Interviewer: A tryptophan on a strand, with an aspartate from a helix nearby, marks this site on a bacterial DUF3277 family protein.

The target sequence is: MGQVKTYNAKEVTIACGSHLVTGLADDSFVSMESGGDGITYKYGCDGEIARAVSPNNTLLIKVTLLQTSDSNSFFQKQHNIDMSPGGDGTFPIMVKDMRGGLLAQADQAWVTKPATRVRGKESNNNEWEIQTGEATMEE

The starting minibinder, 79 residues long, is: SAEEEAWMRARDIRHAIIANPHLSLAEMADMLRDLVRLLIQVPREKADEIVEKLEEVIAERPRFREEFERFKEELRRAR

Predicted structure:
Amino acid sequence: MGQVKTYNAKEVTIACGSHLVTGLADDSFVSMESGGDGITYKYGCDGEIARAVSPNNTLLIKVTLLQTSDSNSFFQKQHNIDMSPGGDGTFPIMVKDMRGGLLAQADQAWVTKPATRVRGKESNNNEWEIQTGEATMEE
Amino acid sequence: SAEEEAWMRARDIRHAIIANPHLSLAEMADMLRDLVRLLIQVPREKADEIVEKLEEVIAERPRFREEFERFKEELRRAR
Repeated sequence: MGQVKTYNAKEVTIACGSHLVTGLADDSFVSMESGGDGITYKYGCDGEIARAVSPNNTLLIKVTLLQTSDSNSFFQKQHNIDMSPGGDGTFPIMVKDMRGGLLAQADQAWVTKPATRVRGKESNNNEWEIQTGEATMEE
Repeated sequence: SAEEEAWMRARDIRHAIIANPHLSLAEMADMLRDLVRLLIQVPREKADEIVEKLEEVIAERPRFREEFERFKEELRRAR
């Protein structure tokens, strides 16, 4: 079973290439799940469920953004590029703690699916799921 | 839609193959088997793009050549 680490959104910064992620929802968490266990993909077609086995040393990163965050546009744009034939919407990702210490880094990461809307008591938020290739994770 | 979800998952497998150069033969075979099942559900143009991209990747990783040729034949037969 892979290891899951969660961080209060205020305790980390996330850079996706040249884009710094902003507008993380108040009281939200950033989660990073390491590989070693399969990632279960949901799909809408009936029939066979195909499971992709995540190689070791990959991360599945989830972030929750306010609807007003410019980072929603960034993630959606990268996903749209990937959905185009021949498109490559991958980007490097770096997650650091509030003191600048590196928590995780991968040369290639991508948005797996459109944002999931998450209803809060007073706002709607967007949850984004980001899969990496080979990653380095510090402690 | 089912087609869009199959395309998203096929794209994810393409990225995972590219981004993980140290896959075992068993991991590659499993990923390629899943990819056949996904690519028969998407338009031919999208499937061909993924196959062409993977051809370029496998050229740099010849240890997977046999599995990749088997994948291409399985995809051809499934169409």

How do they meet?

Designer: Every structure and outcome here is computed, and none comes from measurement. The binder's first helix lies across that tryptophan, target W110, along with target D82 and M83. The following loop reaches target P55 and E134, and the third helix touches target P85 and G86.

Interviewer: Take the binder mutations H15V and I18T, both in the first helix. H15 hydrogen-bonds to target D82 and rests against T90 and W110, while I18 grazes target Q108.

Designer: Computed binding goes down sharply, and the variant has no reliable placement on the target. Valine cannot hydrogen-bond to the aspartate through its side chain, which may matter, but the two mutations cannot be judged separately.

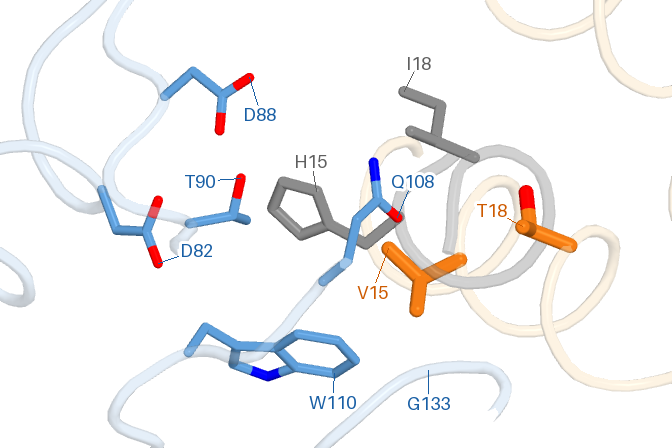
H15V and I18T near target D82, Q108 and W110, with old side chains gray, new ones orange and target residues blue. Throughout, dashed lines are the polar contacts of just the one model drawn; a bond that most other predictions lack is treated as absent in the text.

Interviewer: What about R9S with P21M? R9, in the first helix, has no lasting contact, and P21, in the loop, leans on target E134.

Designer: The pair is predicted to destabilize the complex. Binder S9 and I13 now touch target Y41, and M21 makes a backbone hydrogen bond to target E134. Those gains don't explain the decline, though losing proline might loosen the loop.

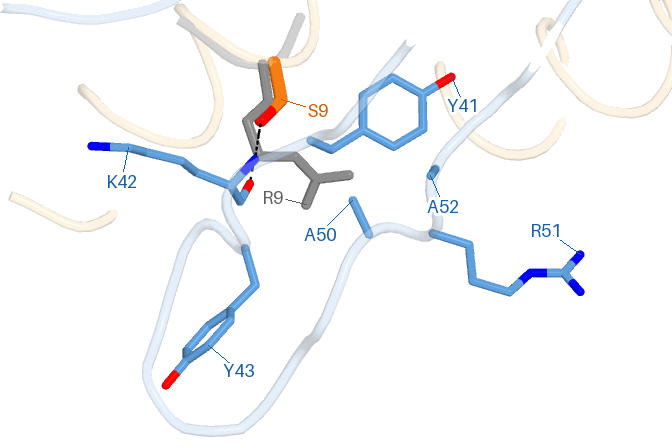
R9S beside target Y41, Y43 and R51.

Interviewer: And E5D with A19V, in the first helix? E5 has no regular partner. A19 sits against target Q108 and W110, with a backbone hydrogen bond to E134.

Designer: They are expected to reduce affinity greatly, and no convincing bound arrangement emerges. Branched valine may not fit where alanine does, although aspartate could also weaken the helix.

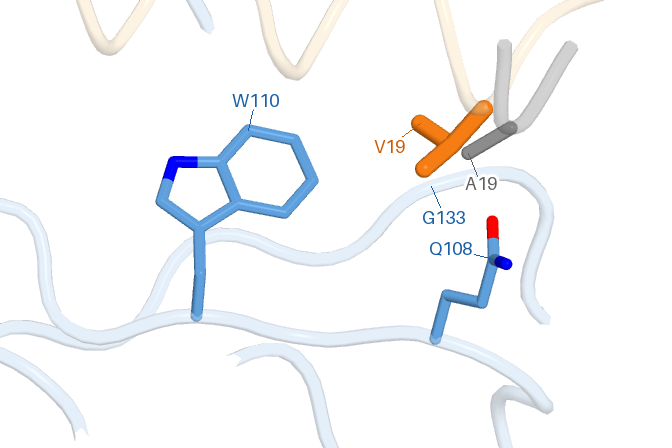
A19V beside target Q108, W110 and G133.

Interviewer: How does R9M fare alone, given that this arginine has no steady hold on the target?

Designer: It is predicted to bind far more weakly, with no settled position on the target. The contacts offer no explanation.

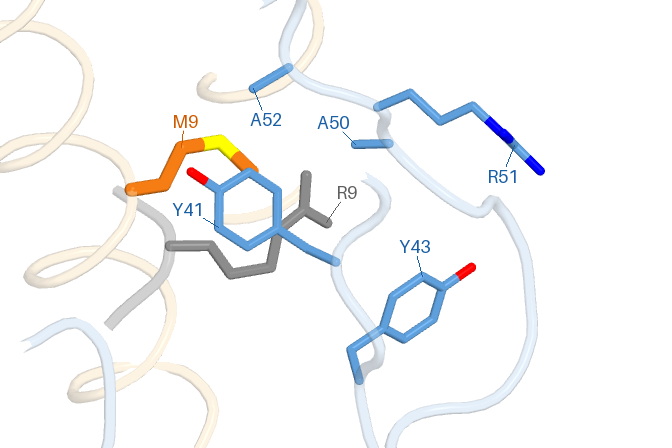
R9M overlaid on the earlier pose, near target Y41, Y43 and R51.

Interviewer: Consider H15N with H22R. H15 bonds to target D82 and touches T90 and W110, while H22, in the loop, hydrogen-bonds to target E134.

Designer: Computed binding goes up, and this variant becomes the working design. N15 keeps the bond to target D82 and the contact with W110, and R22 forms a salt bridge with target E134. Binder R14 trades its bond to the target G87 backbone for a salt bridge and backbone bond with D82. Better charge pairing is a plausible reason, but neither mutation can take the credit alone.

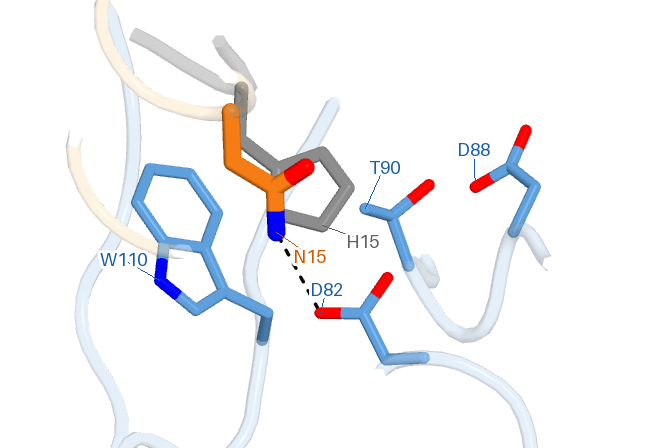
H15N among target D82, T90 and W110.

Interviewer: What do R11G and E49R do? R11, in the first helix, forms a salt bridge with target D82, lies against M83 and W110, and bonds to the T112 backbone. E49, in the third helix, touches target P85.

Designer: They are predicted to destabilize the complex severely, leaving the binder's placement uncertain. Glycine removes the whole arginine side chain and favors helices poorly, a likely cause, though E49R may contribute.

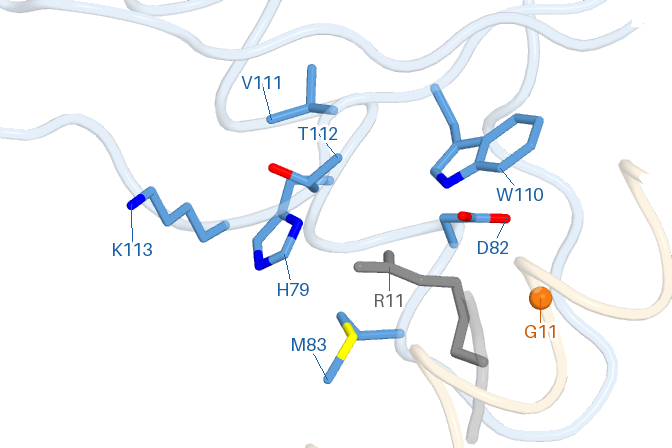
R11G overlaid on the earlier pose, near target D82, M83, W110 and T112.

Interviewer: D34E lengthens an acidic side chain in the second helix that has no persistent target contact. What happens?

Designer: Computed binding falls a long way. E34 reaches target Y41, and the binder shifts. The new position may suit the rest of the interface less well, but that contact alone doesn't account for the loss.

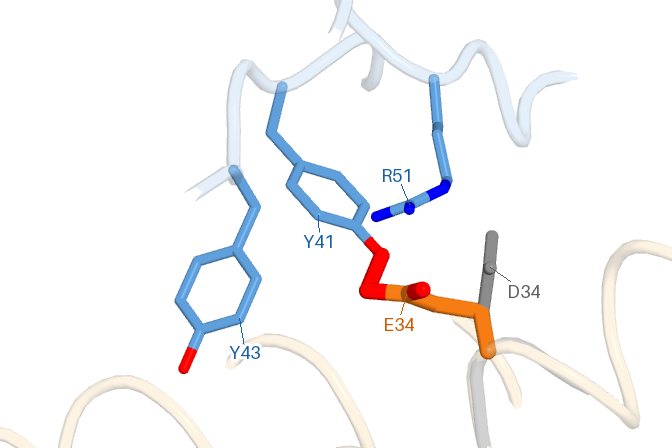
D34E near target Y41, Y43 and R51, with the old binder overlaid on the new pose.

Interviewer: And W7M with R14K, in the first helix? W7 lies against target M83 and P85 and bonds to the M83 backbone. R14 has its salt bridge and backbone bond with target D82.

Designer: This variant is predicted to bind more weakly. M7 still touches target M83 but lacks the hydrogen bond, and K14 only brushes target D82 and G87. Lost polar contacts at either position could be responsible.

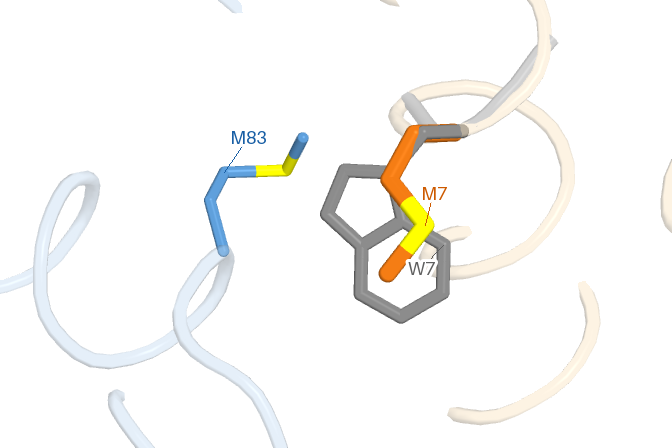
W7M beside target M83, with the old binder overlaid on the new pose.

Interviewer: What about N15M, replacing the asparagine that bonds to target D82 and touches W110?

Designer: It is expected to reduce affinity substantially. Methionine lies against target D82, T90 and W110 without the hydrogen bond. The binder shifts, losing its R14 salt bridge to target D82 and its D12 bond to target W110. This suggests that position 15 needs a compact polar partner for the aspartate more than extra nonpolar surface.

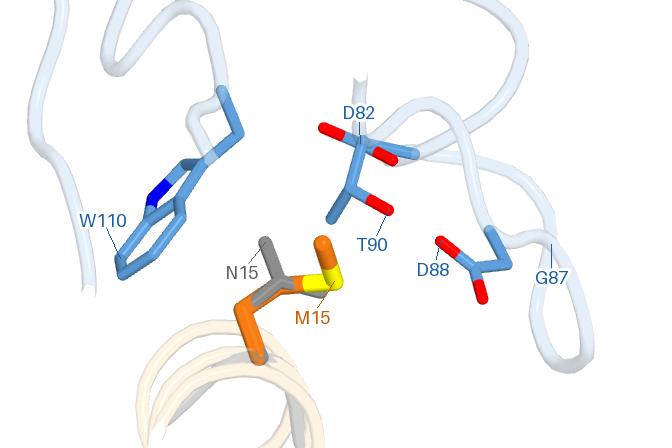
N15M near target D82, T90 and W110, with the old binder overlaid on the new pose.

Interviewer: A19M changes the alanine resting on target Q108 and W110. How does that come out?

Designer: Computed binding drops steeply, and no dependable complex emerges. The helix probably runs too close to the target here to accommodate a long side chain.

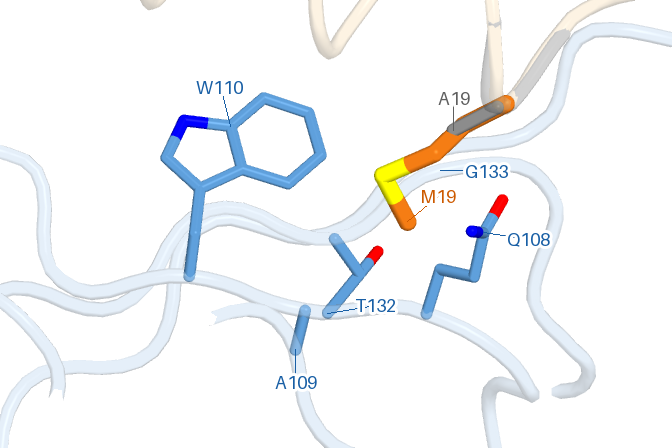
A19M overlaid on the earlier pose, near target Q108, W110 and G133.

Interviewer: Take R11Y with E27Q. R11 engages target D82, M83, W110 and T112, while E27, in the second helix, skims target N56.

Designer: The variant is predicted to bind much more weakly and has no clear docking position. Tyrosine offers bulk but no charge for the aspartate, the likelier problem, although E27Q isn't tested separately.

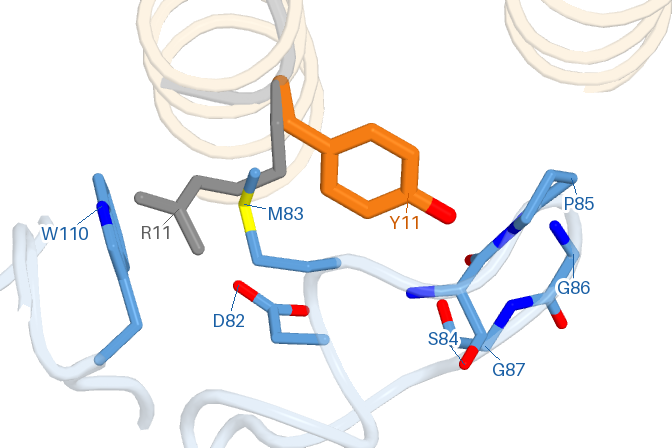
R11Y overlaid on the earlier pose, near target D82, M83 and W110.

Interviewer: And M8I with R11Q? M8, in the first helix, lies against target M83 and K113, and R11 has those same partners.

Designer: Together they are predicted to destabilize the complex greatly, with no trustworthy contacts to inspect. Glutamine can hydrogen-bond but is shorter than arginine and neutral, and isoleucine is less flexible than methionine. Either difference could matter.

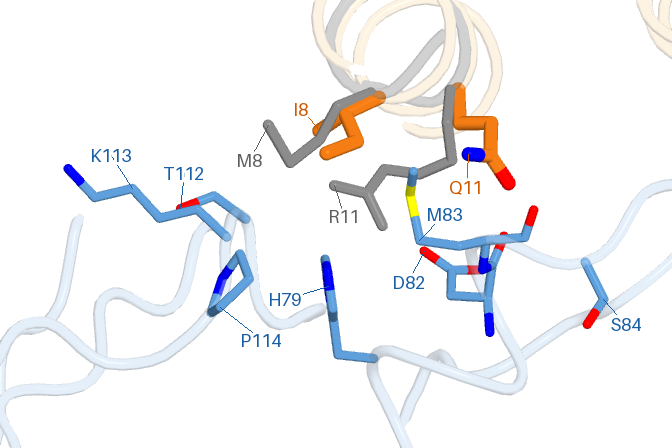
R11Q and M8I overlaid on the earlier pose, near target D82, M83, T112 and K113.

Interviewer: What of D12N with K53R? D12, in the first helix, hydrogen-bonds to target W110. K53, in the third, has no stable contact.

Designer: They are expected to enhance affinity, and both join the working design. N12 keeps the bond to target W110, and also touches T112 and bonds to its backbone. Binder R22 gains a backbone bond to target E134, while R53 remains unengaged. An amide can donate a hydrogen bond where a carboxylate cannot, which may explain the gain, though D12N is not isolated.

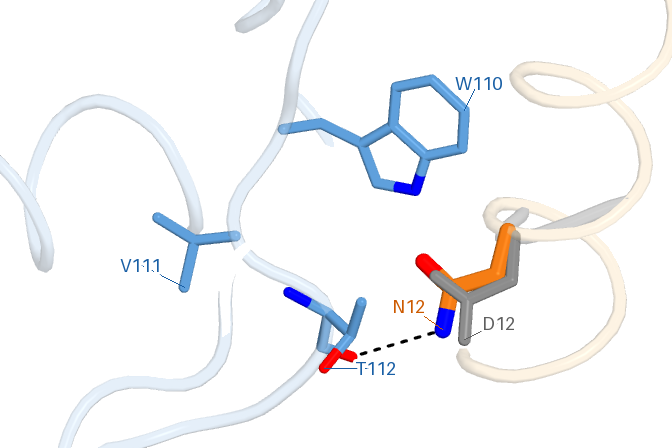
D12N near target W110, V111 and T112, with the old binder overlaid on the new pose.

Interviewer: How about R9Y with A19G? R9 still lacks a steady partner, and A19 touches target Q108 and W110 while bonding to the E134 backbone.

Designer: Computed binding goes down heavily. Y9 finds no partner either. G19 keeps the backbone bond but loses the packing, and binder A16 and N20 lose contacts too. Alanine's methyl group may seat this end of the helix, though R9Y could share the blame.

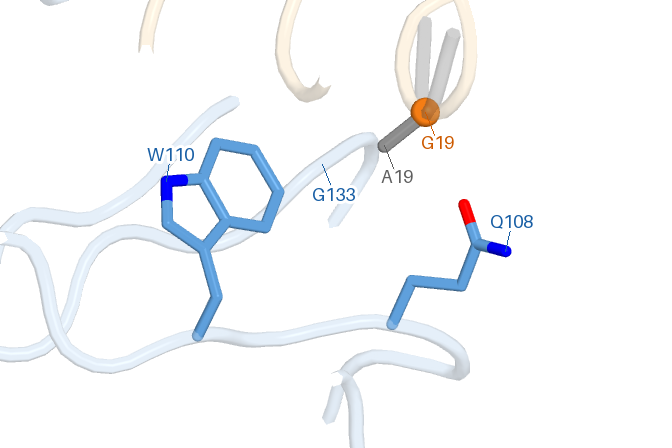
A19G beside target Q108, W110 and G133.

Interviewer: Consider R11F with E49D. In the current model, R11 touches target M83 and bonds to the backbones of D82, S84 and G87. E49 touches target P85 and bonds to the G86 backbone.

Designer: Much weaker binding is predicted. D49 keeps the glutamate's contacts, while F11 lies against target H79, D82 and M83 without hydrogen bonds, and binder M8 loses target M83. Packing apparently cannot replace arginine's polar interactions, though this too is a paired change.

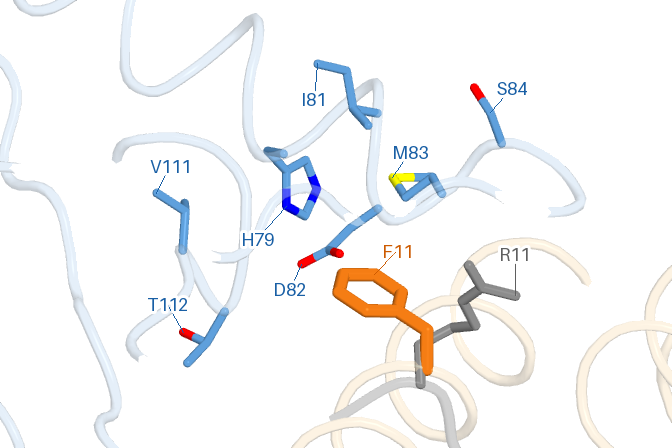
R11F among target H79, D82, M83 and T112.

Interviewer: What does E49A do alone, at the glutamate touching target P85 and bonding to G86?

Designer: It is predicted to stabilize the complex and is carried into the working design. A49 still touches target P85, and the hydrogen bond appears dispensable. Alanine may help by favoring the helix, or by removing a charge beside the nonpolar proline.

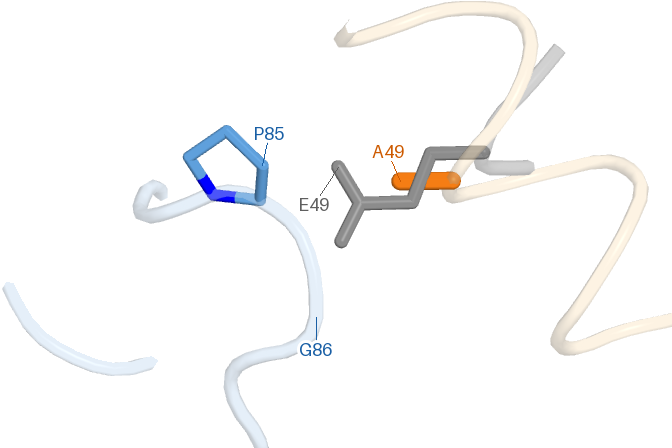
E49A beside target P85 and G86.

Interviewer: And N15R with A49K? N15 bonds to target D82 and touches W110, and A49 rests on target P85.

Designer: They are expected to reduce affinity sharply, and the binder cannot be placed with confidence. Arginine could in principle pair with the aspartate, but it may be too long for this spot. Lysine might also crowd the proline.

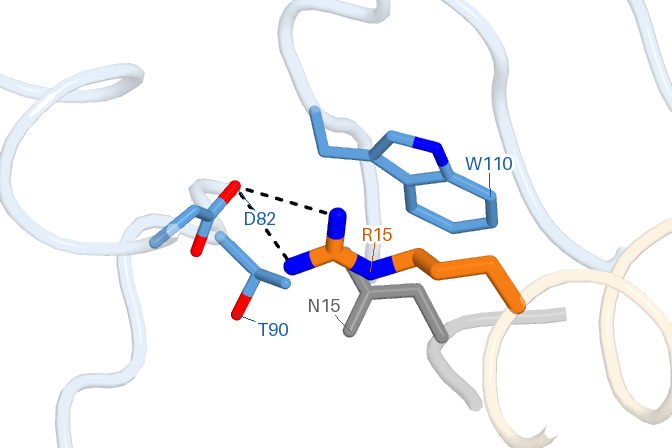
N15R near target D82, T90 and W110.

Interviewer: What about N20I? This loop asparagine touches target P55 and G133 and hydrogen-bonds to the E134 backbone.

Designer: Computed binding goes far down. I20 touches target T58 and G133, but the hydrogen bond and the P55 contact are gone. The amide probably helps anchor the loop in a way that a hydrocarbon cannot.

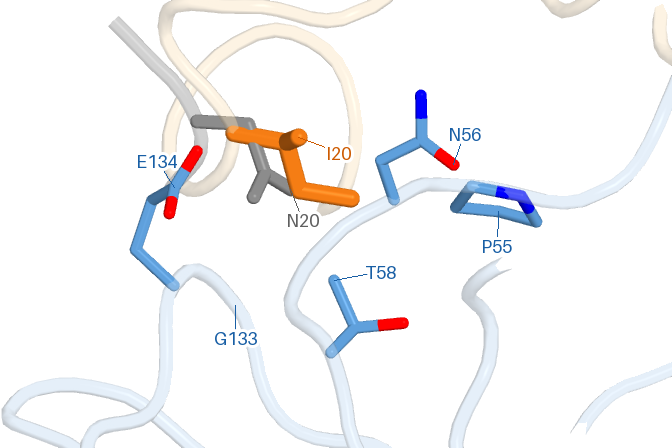
N20I among target P55, T58, G133 and E134.

Interviewer: Which design comes out best overall?

Designer: The one carrying D12N, H15N, H22R, E49A and K53R. It is predicted to bind far more tightly than the start, with a confidently modelled interface.

Its sequence is: SAEEEAWMRARNIRNAIIANPRLSLAEMADMLRDLVRLLIQVPREKADAIVERLEEVIAERPRFREEFERFKEELRRAR

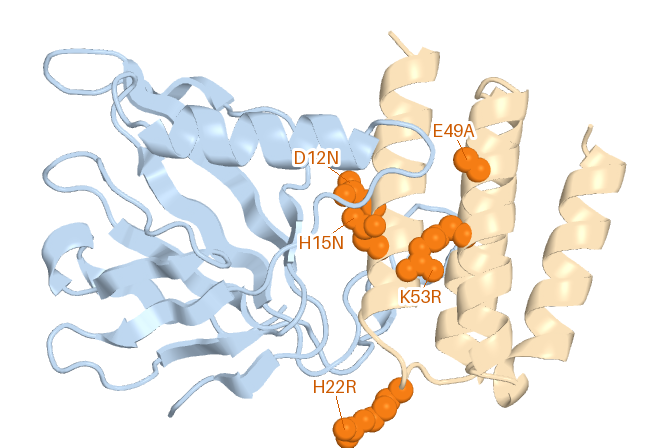
The final complex, with the target pale blue, the binder pale orange and side chains that differ from the start as orange spheres.

Interviewer: So what does this target want from a binder?

Designer: The predictions favor a helix that brings well-fitted polar groups to target D82 and W110. Binder R11 and R14 supply positive charge for the aspartate, N15 gives it a compact hydrogen-bond donor, and N12 links target W110 to the T112 backbone. Binder W7 and M8 cover target M83 with nonpolar surface. At binder position 19, alanine fares better than any variant carrying something larger or smaller.

Beyond that helix, they favor binder N20 and R22 for the backbone and charge of target E134, and a small A49 against target P85. They argue against replacing binder R11, putting nonpolar residues at 15 or 20, and assuming that positions without steady contacts, such as 9 and 34, are free to change. Because many mutations come in pairs, the clearest interface preferences are those seen singly: asparagine over methionine at 15, alanine over methionine at 19, asparagine over isoleucine at 20, and alanine over glutamate at 49.